# Reading a minibinder's interface with an S4 domain protein

Our starting design is a 90-residue minibinder that lays its fourth helix against an RNA-binding S4 domain-containing protein from Ferrovibrio, with its first helix and the following loop alongside. Every structure here is computed, and every outcome is judged from a modelled interface rather than measured.

Target sequence: MTTETTILADLPQVSLQKSHLAEGVSLAELLVLAGLATNRDAARTLIARGETLIDDRQIDNAMERVRLAEGAIRLTAGAGQVMLHAV

Starting binder: SNFNFGGFSLEELESVERETVEIRRSRRPAEGLRELGRALAERMRENGQDASDLLRAVERGLRDEEARDRVLDAIFVAAASAAEKLERAQ

Computed backbone of the complex, before any changes:
Amino acid sequence: MTTETTILADLPQVSLQKSHLAEGVSLAELLVLAGLATNRDAARTLIARGETLIDDRQIDNAMERVRLAEGAIRLTAGAGQVMLHAV
Amino acid sequence: SNFNFGGFSLEELESVERETVEIRRSRRPAEGLRELGRALAERMRENGQDASDLLRAVERGLRDEEARDRVLDAIFVAAASAAEKLERAQ
């Protein structure tokens, strides 16, 4: 069995407005909005520990701007994962 | 865990974030932490700030892996928070 047998539709699904994501949202803020961290300091700690990915790319900069014009990305923070949708 | 990096430039703060990540990955993270702590304390003192709490936390991290993780977290979080404040002020 591989991780790809996990169906993405079974992950928690989170929607954010396209207008919110168009100019970019910092990774720390995004993790809070997605429910993967309780506050920005908790999000920064996850980033500091190398526990945050967008799809398969680890992000080490808490202020990295995340833009999503359409479609979805898989956000990972520690043991948590969600599919984030721009709507 | 409330380190004050006021007075650091954005470039310095981003370097601090990067260095904490690199130290955690390194073969000798205690040595990296010692060097980072020394550099941070020197920079804080140039800004007229007391570095005693930072240096005590660093010393604990030289001897204990869990304390090392905590001080690296605190340094990163303080740098990232300070950088965010600078970007909002621009």
């Amino acid at each position: 069995m591989t991780t790809e047998t996990t169906i993405l539709a079974d992950l928690p699904q989170v929607s954010l407005q396209k207008s919110h994501l168009a100019e970019g949202v910092s990774l720390a803020e995004l993790l809070v909005l997605a429910g993967l961290a309780t506050n920005r300091d908790a999000a920064r700690t996850l980033i500091a520990r190398g526990e945050t990915l967008i799809d398969d790319r680890q992000i080490d900069n808490a202020m990295e701007r995340v833009r999503l014009a359409e479609g979805a990305i898989r956000l990972t923070a520690g043991a948590g994962q969600v599919m984030l949708h721009a709507v | 865990s409330n380190f004050n990096f006021g007075g650091f430039s954005l470039e310095e703060l981003e370097s601090v974030e990067r260095e904490t990540v690199e130290i955690r990955r390194s073969r000798r993270p205690a040595e990296g932490l010692r060097e980072l702590g020394r550099a941070l304390a020197e920079r804080m003192r140039e800004n007229g700030q007391d570095a005693s709490d930072l240096l005590r936390a660093v010393e604990r991290g030289l001897r204990d892996e869990e304390a090392r993780d905590r001080v690296l977290d605190a340094i990163f979080v303080a740098a990232a928070s300070a950088a965010e404040k600078l970007e909002r002020a621009q």

On helix 4, binder Phe76 nestles among target Arg44, Ile47, Ala48 and Ala62, while binder Val77 and Ala80 also lean on that arginine. Binder Asp73 forms a salt bridge with target Arg49, and binder Glu84 pairs with target Arg40 and Arg44. To one side, binder Val21 and Arg25 meet target Asp60. Each step makes one or more swaps in the binder, always starting from the running best.

## The aromatic centre and its flanks

Does Phe76Tyr improve binding, or is it a liability?

Prediction: It improves binding. The ring still rests against target Arg44, Ala48 and Ala62, though it loses Ile47 in this model, and the new hydroxyl hydrogen-bonds to the backbone of target Asp60 and Ala62. Anchoring the ring to that loop probably explains the gain. Tyr76 is carried forward.

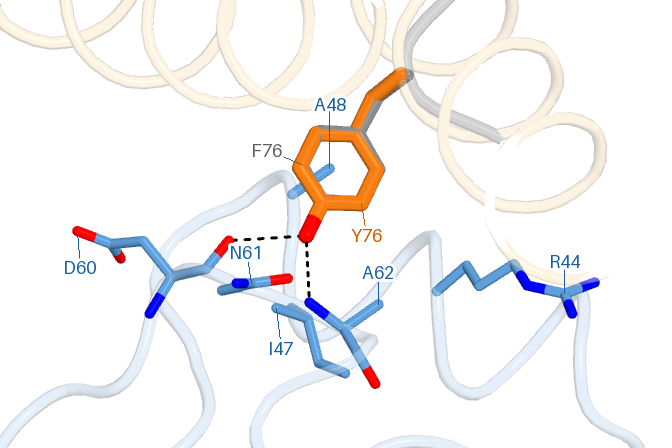
Phe76Tyr among target Arg44, Ala48, Asp60 and Ala62, with the old side chain gray, the new one orange and target residues blue. Each close-up shows one of several predicted models, with close polar atoms joined by dashes; the text goes by what most predictions agree on, which may be fewer bonds.

How does Val21Arg + Glu84Arg look for binding?

Prediction: Poor; binding deteriorates sharply. Binder Val21 had touched target Asp60, and binder Glu84 had bridged two target arginines, but the variant cannot be placed reliably. A positive charge facing those arginines is a plausible cause, although the swaps are not tested separately.

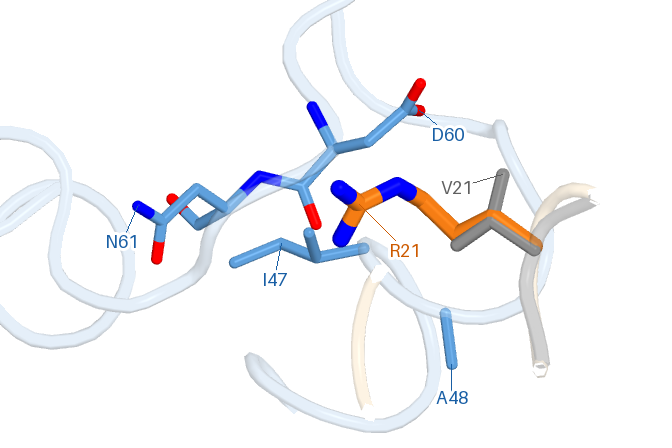
Val21Arg, overlaid on the earlier pose, near target Ile47, Ala48, Asp60 and Asn61.

## Positions outside the contact patch

If we introduce Leu10Arg, should we expect the binder to improve?

Prediction: No, expect a steep decline. Binder Leu10, in helix 1, has no lasting contact with the target, and the variant finds no dependable docking position. The contacts do not explain this loss.

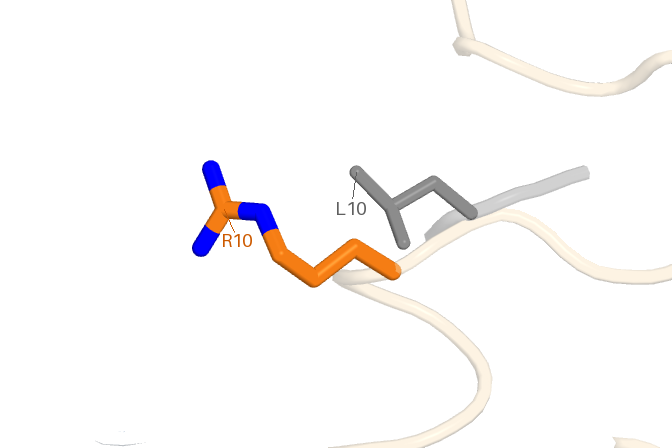
Leu10Arg, overlaid on the earlier pose, with no target residue close enough to draw.

Does Gln49Ile lose or gain affinity relative to the running best?

Prediction: It loses a great deal of affinity. Binder Gln49 sits in a loop without a steady target partner, and with isoleucine the binding arrangement becomes uncertain. A branched, oily residue might disturb that loop, but this is conjecture.

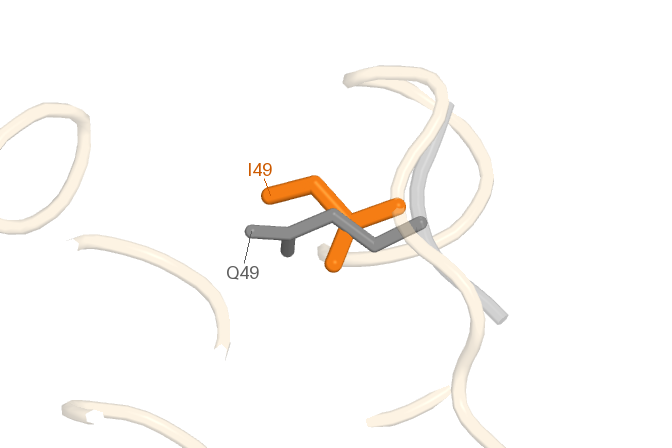
Gln49Ile, superimposed on the earlier pose, with no target residue in drawing range.

Would you expect Leu10Arg + Glu22Pro to loosen this binder's hold on the target?

Prediction: No, it tightens it greatly. Neither position steadily touches the target, before or after. Elsewhere, however, binder Glu17 gains a hydrogen bond to the backbone of target Ala62, and binder Arg25 gains one to the backbone of target Arg49.

Proline late in helix 1 may reshape the approach to the loop and reposition its neighbours. Since Leu10Arg alone fares badly, adding Pro22 makes the difference in this background, though proline alone is untested. Both swaps join the running best.

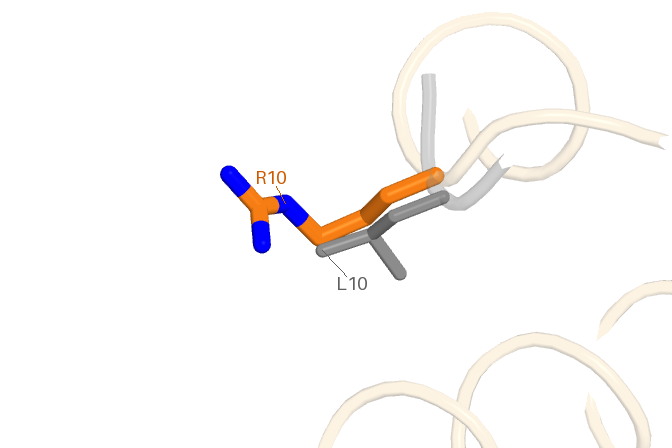
Leu10Arg in the double swap, with no target residue near enough to show.

## Helix 1 along the target's loop

Does Glu17Arg improve binding, or is it a liability?

Prediction: It's a serious liability. The hydrogen bond to target Ala62 disappears, and arginine only grazes target Asn61 and Met63. Binder Glu84 also loses its snug fit against target Arg40. The long, positive side chain seems to offer little in exchange.

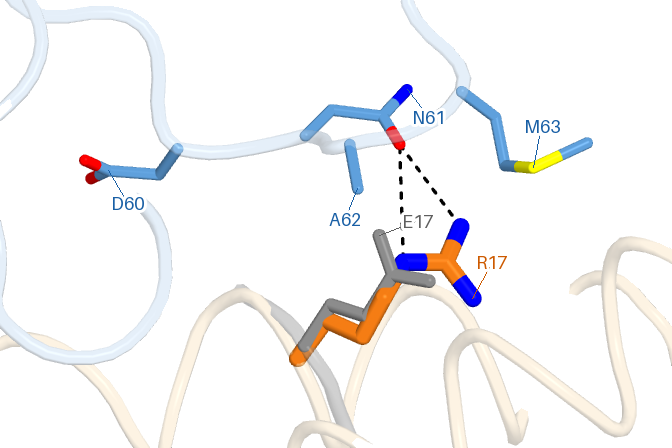
Glu17Arg beside target Asp60, Asn61, Ala62 and Met63.

How does Val21Gln look for binding?

Prediction: Poor; binding falls a long way. Glutamine keeps valine's contacts with target Ala48 and Asp60, and adds hydrogen bonds to Asp60 and the backbone of target Ile47. Yet binder Glu17 loses its bond to target Ala62, and binder Glu87 parts from target Met63. The new bonds apparently fail to repay those losses and the cost of taking an amide out of water.

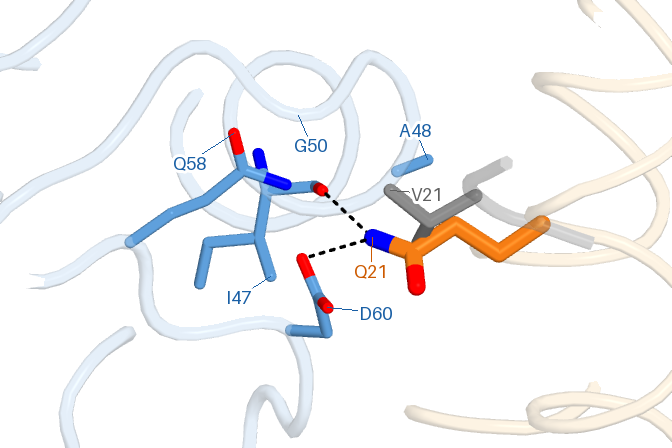
Val21Gln near target Ile47, Ala48 and Asp60.

## Helix 4 and the target's arginines

If we introduce Glu84Trp, should we expect the binder to improve?

Prediction: No, expect a large decline. Tryptophan still lies against target Arg40 and Met63 and adds a hydrogen bond to target Glu29, but the salt bridges to target Arg40 and Arg44 are gone. Together with the earlier arginine variant, this suggests that negative charge matters more here than bulk.

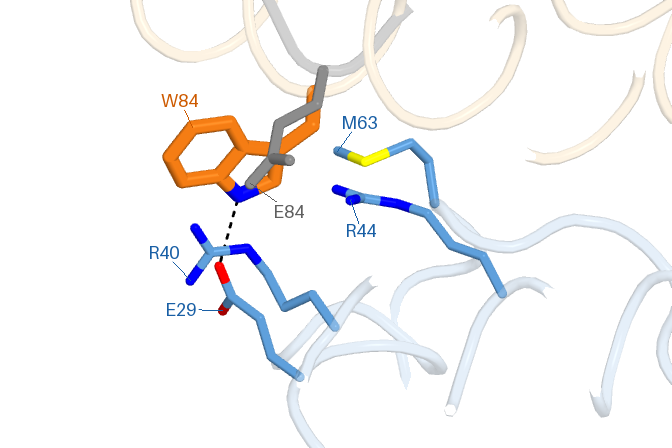
Glu84Trp with target Glu29, Arg40, Arg44 and Met63.

Can you tell whether Tyr76Met loses or gains affinity?

Prediction: It loses affinity heavily. In the running best, tyrosine fits among target Arg44, Ile47, Ala48 and Ala62 while bonding to the loop backbone. With methionine, no trustworthy complex emerges. A flexible chain lacking both ring and hydroxyl presumably cannot do the same job.

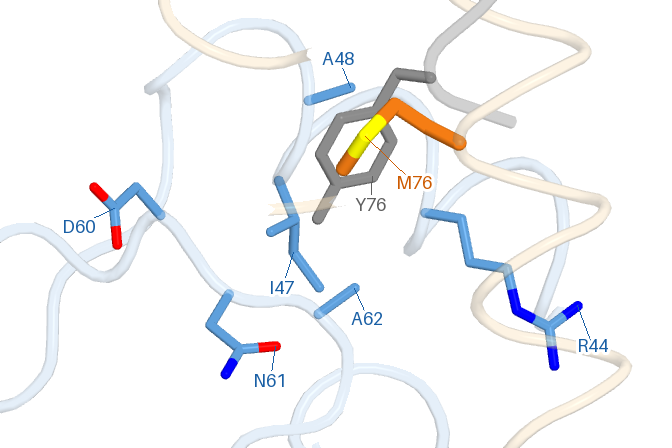
Tyr76Met amid target Arg44, Ile47, Ala48, Asp60 and Ala62.

Would you expect Arg24Trp + Ala80Met to loosen the binder's hold?

Prediction: Yes, it loosens severely. Binder Arg24 had lain against target Arg49 despite their like charges, and binder Ala80 against target Arg44. The variant's placement is too uncertain to read. Both swaps add bulk, so crowding is plausible, but neither can be singled out.

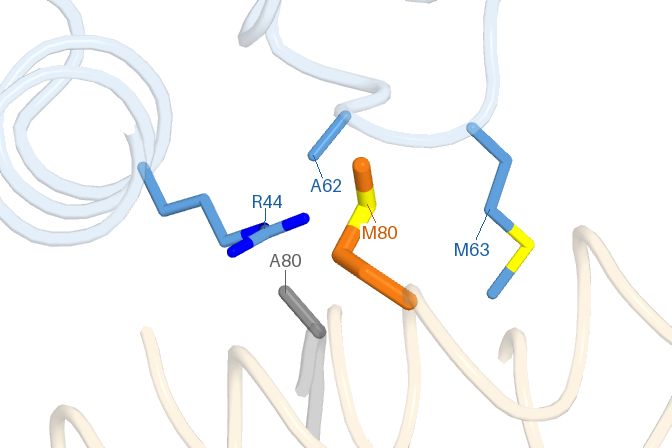
Ala80Met beside target Arg44, Ala62 and Met63.

## Around target Ala62

Does Glu17Lys help binding, or is it a liability?

Prediction: It's a major liability. Where glutamate had bonded to the backbone of target Ala62, lysine leaves the complex without a convincing arrangement. Both lysine and arginine now fare badly here, suggesting that positive charge suits this position poorly.

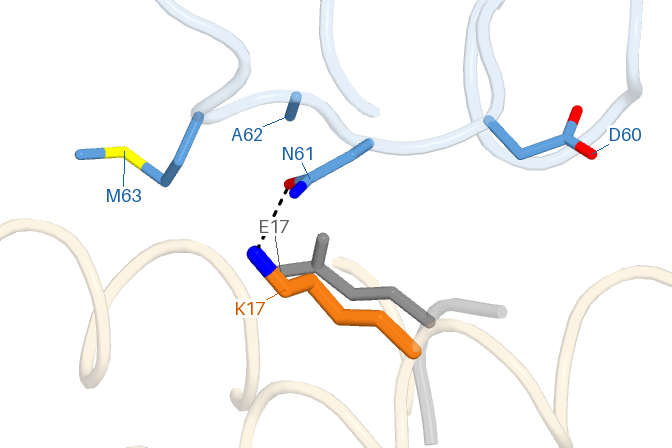
Glu17Lys near target Asp60, Asn61, Ala62 and Met63.

How does Glu17Met look for binding?

Prediction: Promising; binding improves. Methionine trades the backbone hydrogen bond for close contact with target Ala62. Binder Glu14 now meets target Asn61, and binder Ala83 meets target Met63. So the hydrogen bond appears dispensable when an uncharged, hydrophobic chain can settle against the loop. Met17 enters the running best.

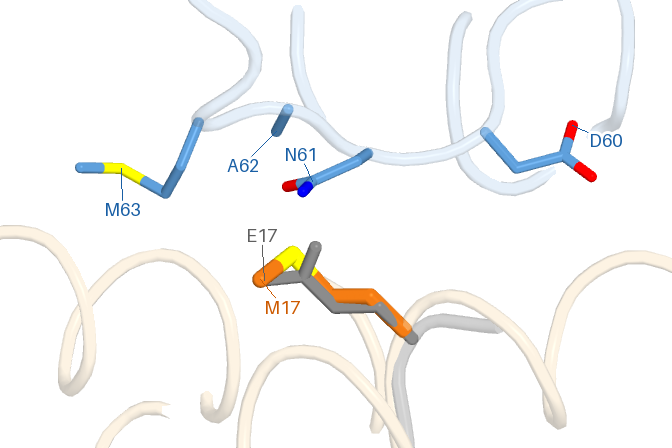
Glu17Met alongside target Asp60, Asn61, Ala62 and Met63.

If we introduce Val21Ala + Tyr76Phe, should we expect the binder to improve?

Prediction: No, expect a sharp decline. Valine had contacted target Ala48 and Asp60, whereas alanine scarcely reaches Ala48. Phenylalanine keeps the ring contacts but gives up the backbone hydrogen bonds. Binder Glu14 also leaves target Asn61, and binder Arg25 loses its bond to target Arg49. The first step suggests that the missing hydroxyl contributes, but each swap's share is unknown.

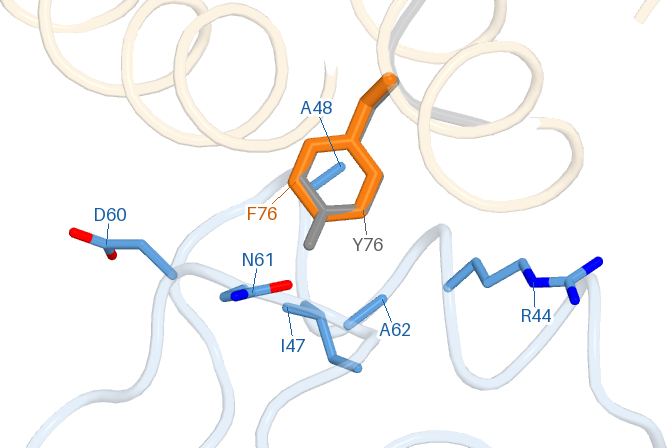
Tyr76Phe among target Arg44, Ile47, Ala48, Asp60 and Ala62.

## Facing target Arg40, Arg49 and Arg44

Does Arg88Met lose or gain affinity relative to the running best?

Prediction: Neither gain nor loss to speak of. The swap removes a positive charge near target Arg40, but methionine finds no consistent partner. The repulsion was probably weak at this edge, and the running best keeps Arg88.

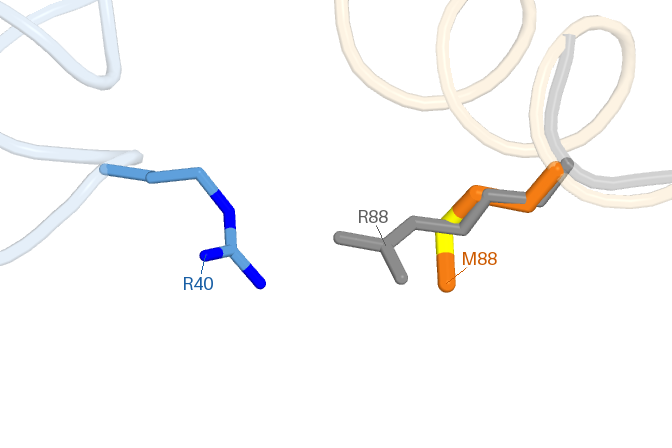
Arg88Met near target Arg40.

Would you expect Arg24Asp + Arg25Asp to loosen the hold on the target?

Prediction: Yes, it loosens greatly. Acids might seem natural partners for target Arg49, but binder Arg24 had rested against that residue, and binder Arg25 had bonded to its backbone. The variant has no well-defined docking. Short aspartates may miss those contacts or distort the loop, and either swap could be responsible.

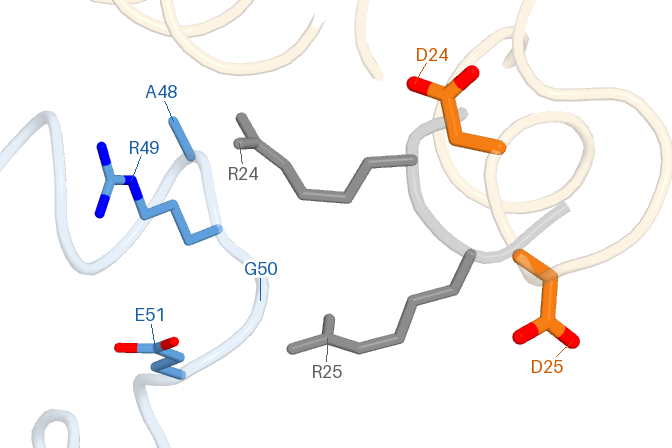
Arg24Asp + Arg25Asp, overlaid on the earlier pose, by target Ala48, Arg49, Gly50 and Glu51.

Does Ala80Gly improve binding, or is it a liability?

Prediction: Neither; it's roughly neutral. Alanine's methyl group touches target Arg44, while glycine merely brushes target Arg44 and Met63. That methyl seems to contribute little, and Ala80 stays.

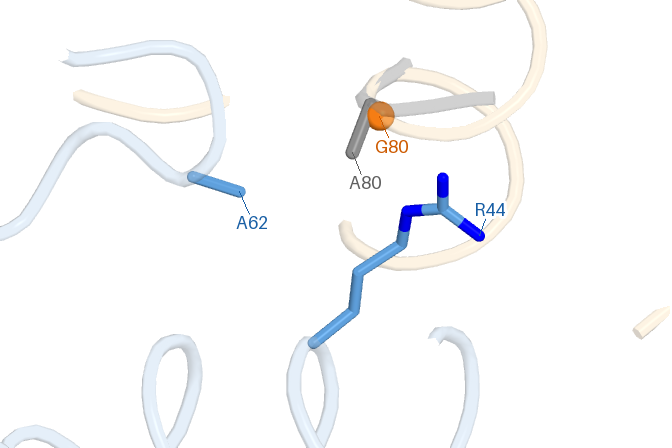
Ala80Gly beside target Arg44 and Ala62.

## The whole interface

The overall best carries Leu10Arg + Glu17Met + Glu22Pro + Phe76Tyr. It is predicted to bind far better than the start, with a confidently modelled interface.

Final binder: SNFNFGGFSREELESVMRETVPIRRSRRPAEGLRELGRALAERMRENGQDASDLLRAVERGLRDEEARDRVLDAIYVAAASAAEKLERAQ

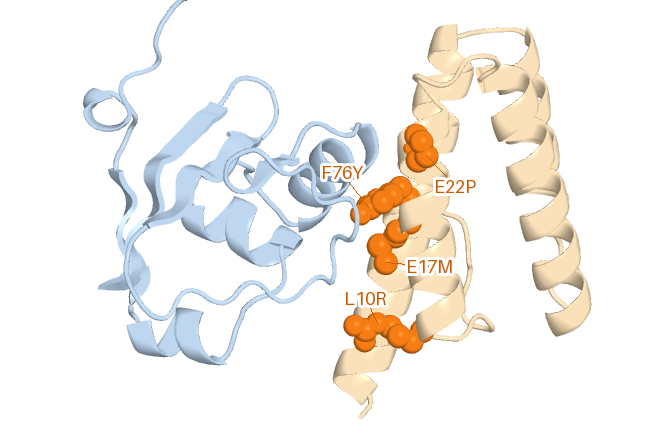
The final complex, with the target pale blue, the binder pale orange and side chains that differ from the start as orange spheres.

What, then, does this target want? The predictions favor tyrosine at binder position 76, its ring against the target's helix and its hydroxyl reaching the loop backbone. They favor an acid at binder position 84, facing target Arg40 and Arg44. Binder Asp73 and Glu87 add modelled salt bridges to target Arg49 and Arg65, respectively, though neither is varied here.

On the binder's other contact strip, they favor hydrophobic Met17 against target Ala62, compact Val21 against target Ala48 and Asp60, and keeping the loop arginines at 24 and 25. Binder Pro22, together with Arg10, appears to help indirectly. Glycine at binder position 80 and methionine at 88 are tolerated without benefit.

The predictions argue against positive charge at binder position 17, glutamine at 21, losing the ring at 76, and giving up the acid at 84. They also caution against treating positions outside the contact patch as free to change, since binder Gln49Ile and Leu10Arg are each costly alone.